# Side-chain recognition between a nanobody and a Burkholderia adhesin

The target is an adhesin from Burkholderia.

Target sequence: MSKTIFGDADNDHVTLNTATTIGLRSAYADFEKSEQDINNFEVSIYERKASNGEGVDGKDVIGVSFTAKLIPGMKGLGNANRLGKSINYVISPENGEILAIYLAR

Starting nanobody, numbered sequentially along the chain: EVQLVESGGGVVQPGRSLRLSCAASGFTIGDYEMHWVRQAPGKGLEWIGNINLFGGRDLNPSLKSLVTISRDDSTNTLYLQMNSLRAEDTAIYYCARRDQSYSDFDYWGKGTLVTVSS

Modelled complex:
Amino acid sequence: MSKTIFGDADNDHVTLNTATTIGLRSAYADFEKSEQDINNFEVSIYERKASNGEGVDGKDVIGVSFTAKLIPGMKGLGNANRLGKSINYVISPENGEILAIYLAR
Amino acid sequence: EVQLVESGGGVVQPGRSLRLSCAASGFTIGDYEMHWVRQAPGKGLEWIGNINLFGGRDLNPSLKSLVTISRDDSTNTLYLQMNSLRAEDTAIYYCARRDQSYSDFDYWGKGTLVTVSS
Repeated sequence: MSKTIFGDADNDHVTLNTATTIGLRSAYADFEKSEQDINNFEVSIYERKASNGEGVDGKDVIGVSFTAKLIPGMKGLGNANRLGKSINYVISPENGEILAIYLAR
Repeated sequence: EVQLVESGGGVVQPGRSLRLSCAASGFTIGDYEMHWVRQAPGKGLEWIGNINLFGGRDLNPSLKSLVTISRDDSTNTLYLQMNSLRAEDTAIYYCARRDQSYSDFDYWGKGTLVTVSS
């Protein structure tokens, strides 16, 4: 079986709850303010559970990362190696609100 | 006071595996993007990879099949697993913290030396 758009494996879809969907919309709206080309980024969605020791400040969160792709043949460190500046959004699993924004400079 | 202390370095034979640790104090590593960087003798710094606050990893494509980055939030420790070690992997290995404003690395460890030698 060929790879899917969800990576290797037999998975053919994902299901997002309402809070995650609202959070993704809000994160993308904020990402647009950076005026960066979305084609230079990959978007990843994370579920982080405090019960598994994975939370932020000891709380469950949804993570939405806009990760800038690496420049081919890179020689530097950090952002000098990337086609943009990554932005990470911490999202409330209760209602999809952005709780914190961490961005590369 | 923020500190990063690497350990687990030493002399290893080619083909073996090695796990490096970076013990963090003065902050919670799960709140920051953490990086591994190395410097071979006579060479510049080479970025190995990072783990973001959500646990997502990004790795130097030239090393992607040979290394894994992980962290244990309960012990506040970052790890670098290196497999199939080669002589060219001889280097000082550093862990580094990305500033929360994502400007640059604000704290570095002192490094741990890995020597891959027969």

None of these binders has been made or tested, and all structures and binding effects are computed predictions.

## CDR3 and the end of the target chain

When introduced into the starting binder, Arg98Leu/Gln100Tyr is predicted to improve binding. Both substitutions lie in CDR3. Binder Arg98 only grazes target Gly78, Asn79 and Ala104, and the leucine that replaces it has no lasting contact. At position 100, glutamine's faint contact with target Tyr102 and Leu103 gives way to tyrosine packing against Tyr102. The gain could reflect that packing or the removal of a positive charge near target Arg105. This design becomes the current lead.

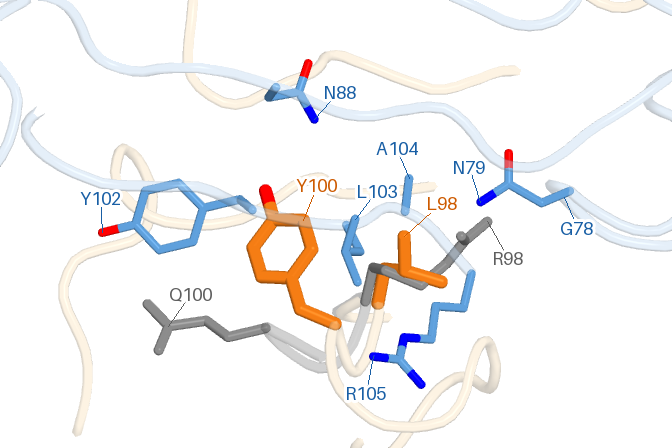
Arg98Leu/Gln100Tyr near target Tyr102, Leu103, Ala104 and Arg105, with old side chains in gray, new ones in orange and target residues in blue. Here and below, any dashes link polar atoms that lie close in one sampled model; the text goes by what most predictions agree on, which may be fewer bonds.

With Tyr102Ser/Ser103Ala, also in CDR3, predicted affinity improves over the current lead. Both old side chains merely brush target Arg105. Binder Ser102 has no steady partner, and Ala103 lightly touches target Leu103, Ala104 and Arg105. The clearer gains lie elsewhere: binder Glu33 hydrogen-bonds to the backbone of target Arg105, while framework Glu46 packs against target Lys75 and framework Trp47 bonds to it backbone to backbone. Smaller CDR3 side chains may let the whole binder settle more favorably. Both substitutions are carried forward.

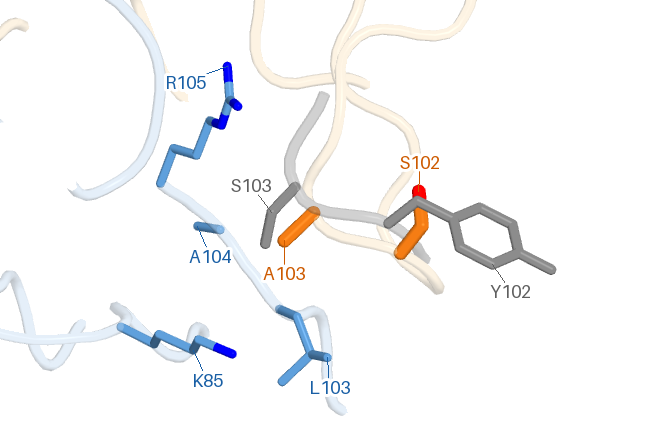
Tyr102Ser/Ser103Ala beside target Lys85, Leu103, Ala104 and Arg105.

## CDR2 and the target's strands

Versus the current lead, Phe54His/Tyr100Leu is predicted to bind far worse. Binder Phe54, in CDR2, rests against target Tyr46, Arg48, Gly63, Asn88 and Val90, and its backbone hydrogen-bonds to Arg48. Binder Tyr100 lies against target Tyr102. The variant cannot be placed reliably on the target, so its contacts are unknown. Histidine is smaller and more polar than phenylalanine and may cover the strands poorly, although the leucine could also contribute.

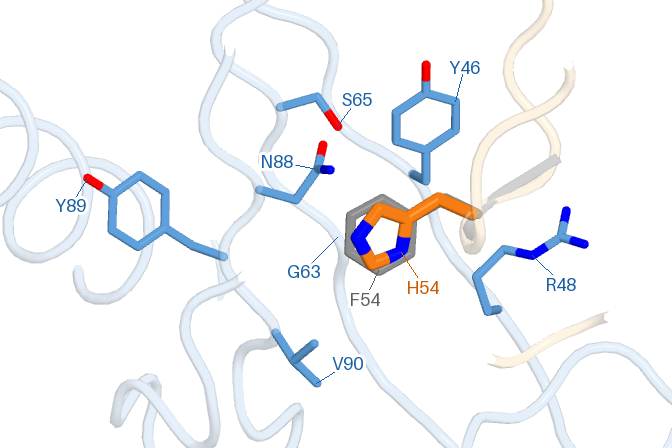
Phe54His, overlaid on the lead's pose, among target Tyr46, Arg48, Gly63, Asn88 and Val90.

Adding Asn52Arg to the binder should make binding much weaker. In CDR2, Asn52 sits just within reach of target Tyr46, Ser65 and Asn88. Arginine hydrogen-bonds to target Tyr46 and Thr67 and packs against Thr67, and binder Phe54 picks up target Tyr89. However, the bond from binder Glu33 to target Arg105 disappears, as do the framework contacts with target Lys75. The long side chain seems to make its local bonds at the expense of the wider fit, and the lead keeps Asn52.

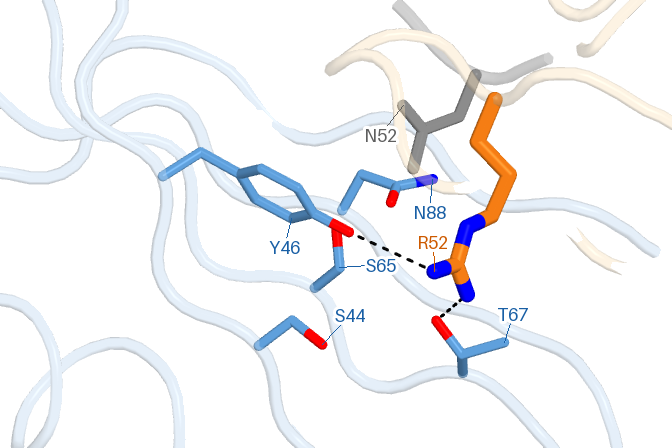
Asn52Arg facing target Tyr46, Ser65, Thr67 and Asn88.

The modelled interaction between the target and the Glu33Ala/Phe54Met variant suffers severely. No dependable binding arrangement emerges, so any explanation rests on the lead's contacts. Alanine at CDR1 position 33 cannot make glutamate's side-chain hydrogen bond to the backbone of target Arg105. Methionine remains hydrophobic, but offers a flexible chain where a flat ring lay across the target's strands. Either loss could matter, and neither substitution is kept.

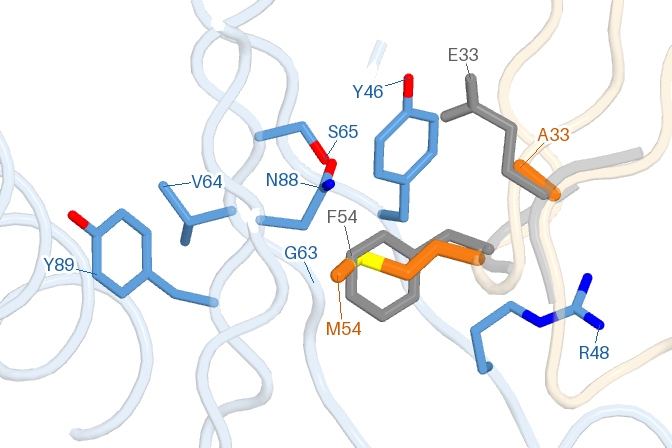
Glu33Ala/Phe54Met, with target Tyr46, Arg48, Gly63 and Asn88.

With Glu33Gln/Phe54Tyr, affinity for the target is expected to decrease sharply. Both substitutions are conservative, yet the binder's position again becomes uncertain. Glutamine removes a negative charge near target Arg105, and tyrosine adds a hydroxyl to the ring that lies against target Gly63 and Val90. A buried hydroxyl is costly without a hydrogen-bond partner, which is one possible explanation, and the lost charge is another. The current lead stands.

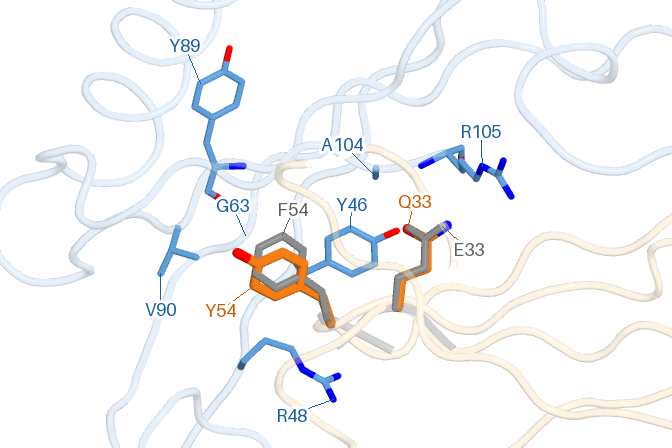
Glu33Gln/Phe54Tyr, overlaid on the lead's pose, with target Tyr46, Arg48, Val90, Ala104 and Arg105.

## Around the target's Tyr102 to Arg105 segment

When introduced into the current lead, Tyr100Gln is predicted to improve binding. This restores the starting residue, which now packs against target Tyr102 as the tyrosine did and adds a main-chain hydrogen bond with the backbone of target Leu103. Farther away, binder Asp31 bonds to the backbone of target Asp57, and binder Leu53 and Phe54 reach target Val56. The slimmer side chain may allow the backbones to approach more closely.

This design becomes the current lead. It also suggests that Arg98Leu supplied the benefit in the first design, although the surrounding loop has changed since then.

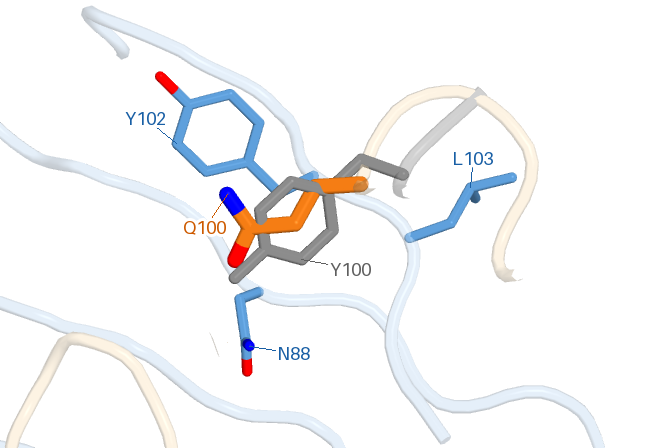
Tyr100Gln beside target Asn88, Tyr102 and Leu103.

For Glu33Asp/Asp104Ser, computed affinity is diminished versus the current lead. Binder Glu33 packs against target Ala104 and bonds to the backbone of Arg105, whereas aspartate only skims both. CDR3 position 104 has marginal contact with target Arg105 before and after. Aspartate keeps the charge but is one methylene shorter, so insufficient reach at position 33 is a plausible cause, though the pair does not isolate it.

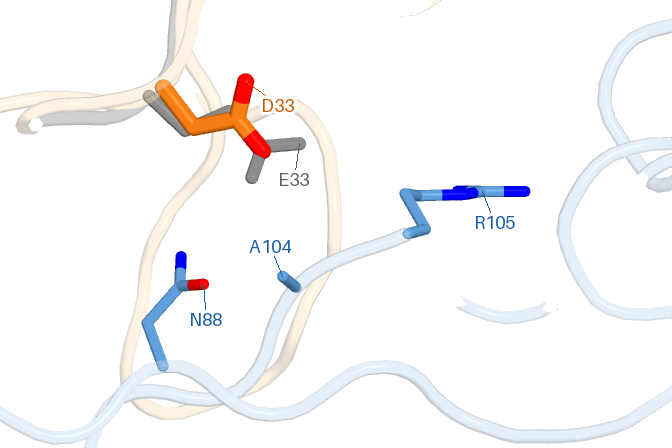
Glu33Asp near target Asn88, Ala104 and Arg105.

Compared with the current lead, Ala103Leu/Phe105Leu is predicted to bind worse. Leucine at binder position 103 preserves alanine's packing against target Leu103 and its backbone bond to Arg105, and adds contact with Ala104. At binder position 105, phenylalanine spans target Leu77 and Arg105, but leucine retains only a glancing contact with Arg105. Binder Glu33 also loses its packing against target Ala104, and binder Phe54 loses target Val56. Extra bulk at one CDR3 position apparently fails to compensate for removing the ring at the other.

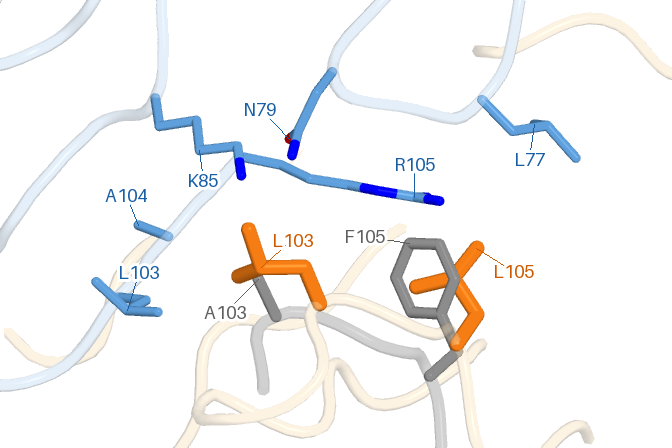
Ala103Leu/Phe105Leu with target Leu77, Leu103, Ala104 and Arg105.

Adding Glu33Asp/Asn52Gln should make binding much weaker. Binder Asp33 again lacks the bond to target Arg105 and scarcely reaches Ala104, while Gln52 hydrogen-bonds to target Thr67. The binder shifts: its Asp31 trades the backbone of target Asp57 for a salt bridge with Arg105, its Leu53 and Phe54 leave target Val56, and Phe54 meets target Tyr89. As with Asn52Arg, a longer side chain that reaches Thr67 comes with losses elsewhere, suggesting that the new bonds belong to a poorer overall fit.

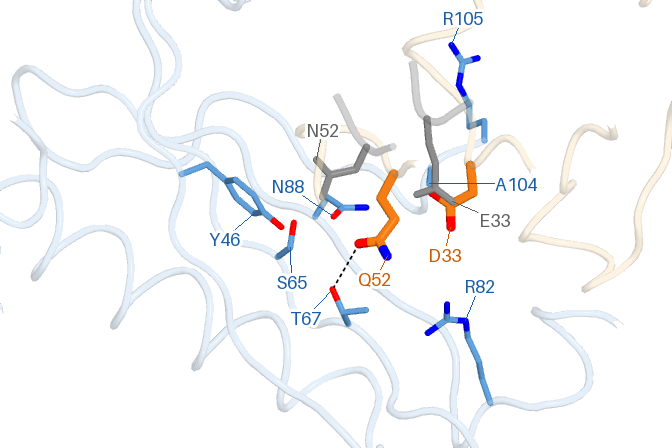
Glu33Asp/Asn52Gln with target Tyr46, Ser65, Thr67, Ala104 and Arg105.

The predicted interaction between the target and the Leu98Trp variant suffers. In the current lead, binder Leu98 packs against target Ala104 and Arg105. Tryptophan does the same, and binder His35 gains contact with Arg105. However, the backbone of binder Ala103 loses its bond to Arg105, and binder Phe54 parts from target Val56. The large indole may crowd a space that leucine fills adequately, and Leu98 stays.

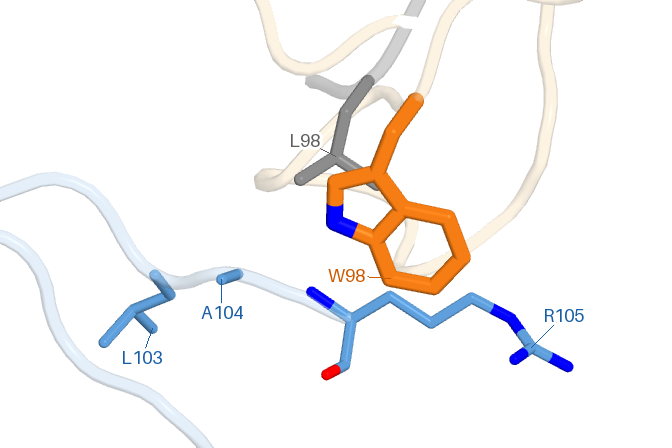
Leu98Trp against target Leu103, Ala104 and Arg105.

## The hydrophobic side chains of CDR2 and CDR3

With Asn52Thr/Phe54Val, affinity is expected to fall steeply. The variant has no well-defined position on the target, so there are no new contacts to compare. Short, branched valine is unlikely to cover the surface from target Tyr46 to Val56 and Val90 as binder Phe54 does. Threonine also alters the light contact of binder Asn52 with the strands, or at least the shape presented there, so it may share responsibility.

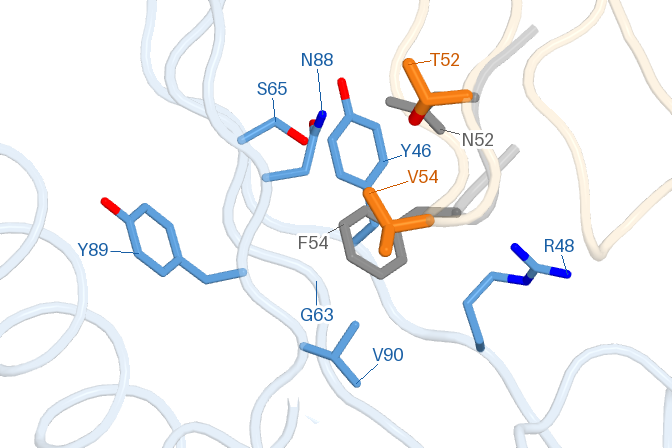
Asn52Thr/Phe54Val over target Tyr46, Arg48, Ser65, Asn88 and Val90.

When introduced into the current lead, Leu53Ile/Ala103Gly is predicted to impair binding. Binder Leu53 contacts target Val56, Asn88 and Tyr102, but its isomer keeps only Tyr102. Binder Gly103 retains the backbone bond to target Arg105 while giving up alanine's packing against target Leu103. The links from binder Asp31 to target Asp57 and from binder Phe54 to target Val56 also disappear. Both the altered branching and the missing methyl group plausibly loosen the fit.

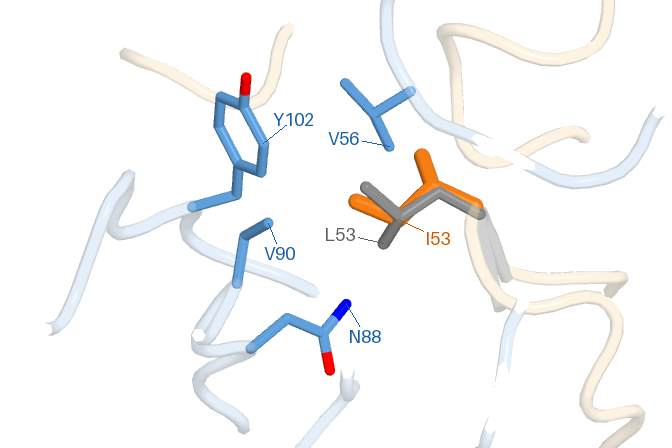
Leu53Ile among target Val56, Asn88, Val90 and Tyr102.

For Gln100Tyr/Phe105Val, predicted affinity is greatly diminished versus the current lead. Binder Tyr100 packs along target Tyr102, Leu103 and Ala104 but lacks the main-chain bond seen with glutamine. Binder Val105 holds neither target Leu77 nor Arg105. Binder Glu33 loses its grip on target Ala104 and Arg105, and binder Leu53 leaves target Val56. A new hydrogen bond from binder Asn50 to target Arg82 and packing of binder Phe54 against target Tyr89 appear too little to offset the disruption around Arg105.

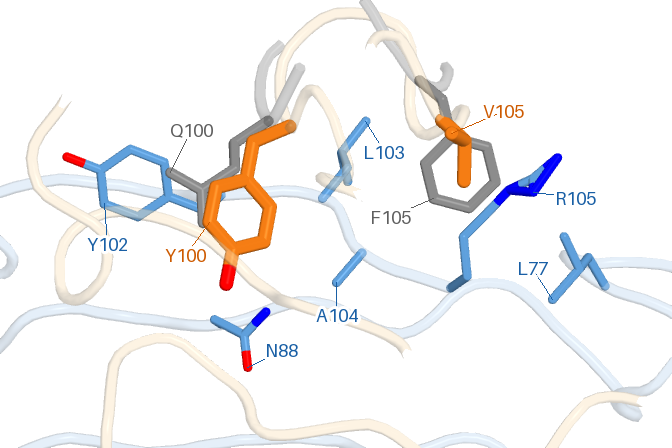
Gln100Tyr/Phe105Val with target Leu77, Tyr102, Leu103, Ala104 and Arg105.

Versus the current lead, Gly55Gln/Phe105Ile is computed to bind worse. CDR2 position 55 stays at the fringe of target Arg48 with either residue. Binder Ile105 loses target Leu77 and only brushes Arg105, and the contacts of binder Asp31, Leu53 and Phe54 with the target's Val56 and Asp57 loop are lost. Like leucine and valine, isoleucine seems unable to match the reach of the ring, although replacing glycine could also restrict the CDR2 backbone.

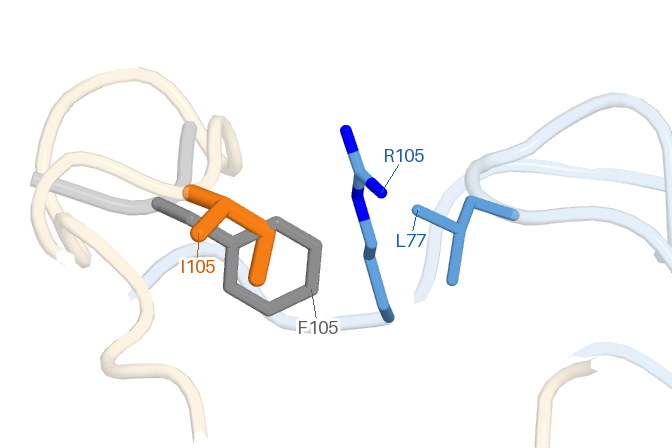
Phe105Ile near target Leu77 and Arg105.

Adding Asp31Met/Phe54Trp to the binder should make binding far weaker. In CDR1, methionine removes an acidic group close to target Asp57 and packs against Val56, but gives up the hydrogen bond to the Asp57 backbone. Binder Trp54 keeps much of phenylalanine's packing and the backbone bond to target Arg48, adds target Val61, and hydrogen-bonds to Ser65 and Asn88. It no longer packs against target Val56 or Asn88, and binder Leu53 also loses Val56. This mixture of gains and losses does not readily explain so large a decline.

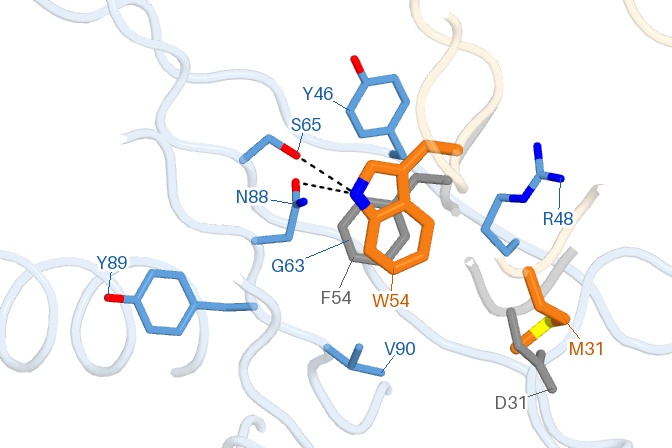
Asp31Met/Phe54Trp with target Tyr46, Arg48, Ser65, Asn88 and Val90.

The modelled interaction between the target and the Leu53Trp/Phe54Val variant suffers badly. No trustworthy placement is found. In the lead, binder Leu53 and Phe54 share target Val56 and Asn88, with the leucine extending to Tyr102 and the ring toward Tyr46 and Arg48. The variant still offers an aromatic and an aliphatic side chain, but in the opposite order, which suggests that this surface needs particular shapes as well as hydrophobicity.

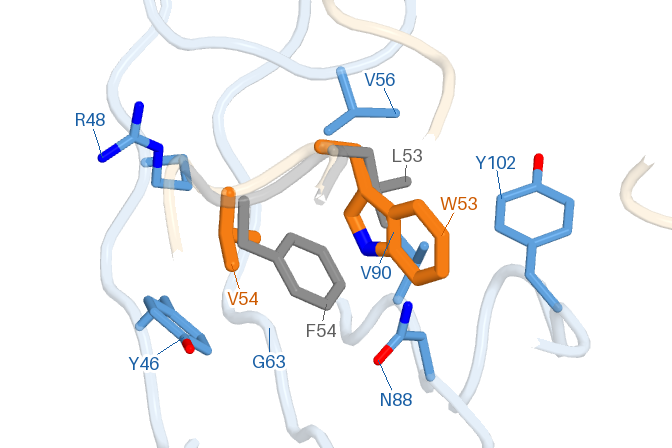
Leu53Trp/Phe54Val, overlaid on the lead's pose, with target Tyr46, Arg48, Val56, Asn88 and Tyr102.

## The interface as a whole

The best-ranked design is the lead obtained with Tyr100Gln. It differs from the start by Arg98Leu/Tyr102Ser/Ser103Ala and is predicted to bind far better, with a confidently modelled interface.

Final sequence: EVQLVESGGGVVQPGRSLRLSCAASGFTIGDYEMHWVRQAPGKGLEWIGNINLFGGRDLNPSLKSLVTISRDDSTNTLYLQMNSLRAEDTAIYYCARLDQSSADFDYWGKGTLVTVSS

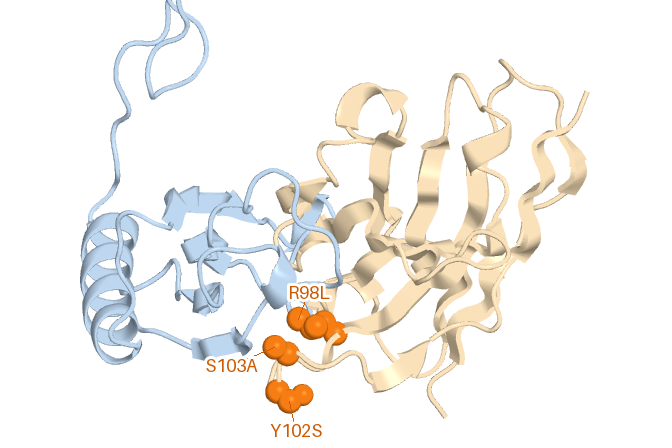
The whole final complex, with the target in pale blue, the binder in pale orange and the side chains that differ from the start as orange spheres.

On the target's strands and the neighboring Val56 loop, the predictions favor leucine at binder position 53 and phenylalanine at 54, with a compact asparagine at 52. Every design that replaces Phe54 ranks far lower, though each also carries a second substitution.

Along target Tyr102 to Arg105, they favor a glutamate at binder position 33 that is long enough to reach the backbone, a medium-sized hydrophobic residue at 98, glutamine at 100, small residues at 102 and 103, and a phenylalanine at 105 that spans target Leu77 and Arg105. Binder Val37, Leu45, Trp47 and Pro61 add framework packing around target Leu70 and Leu77, and binder Asp58 forms a salt bridge with target Arg82, but no design varies these positions.

The predictions disfavor long side chains at binder position 52, bulky rings at 98 and 100, and aliphatic replacements for either interface phenylalanine. Above all, they disfavor gaining a local contact at the cost of the hydrogen bonds to the end of the target chain or the packing against target Val56.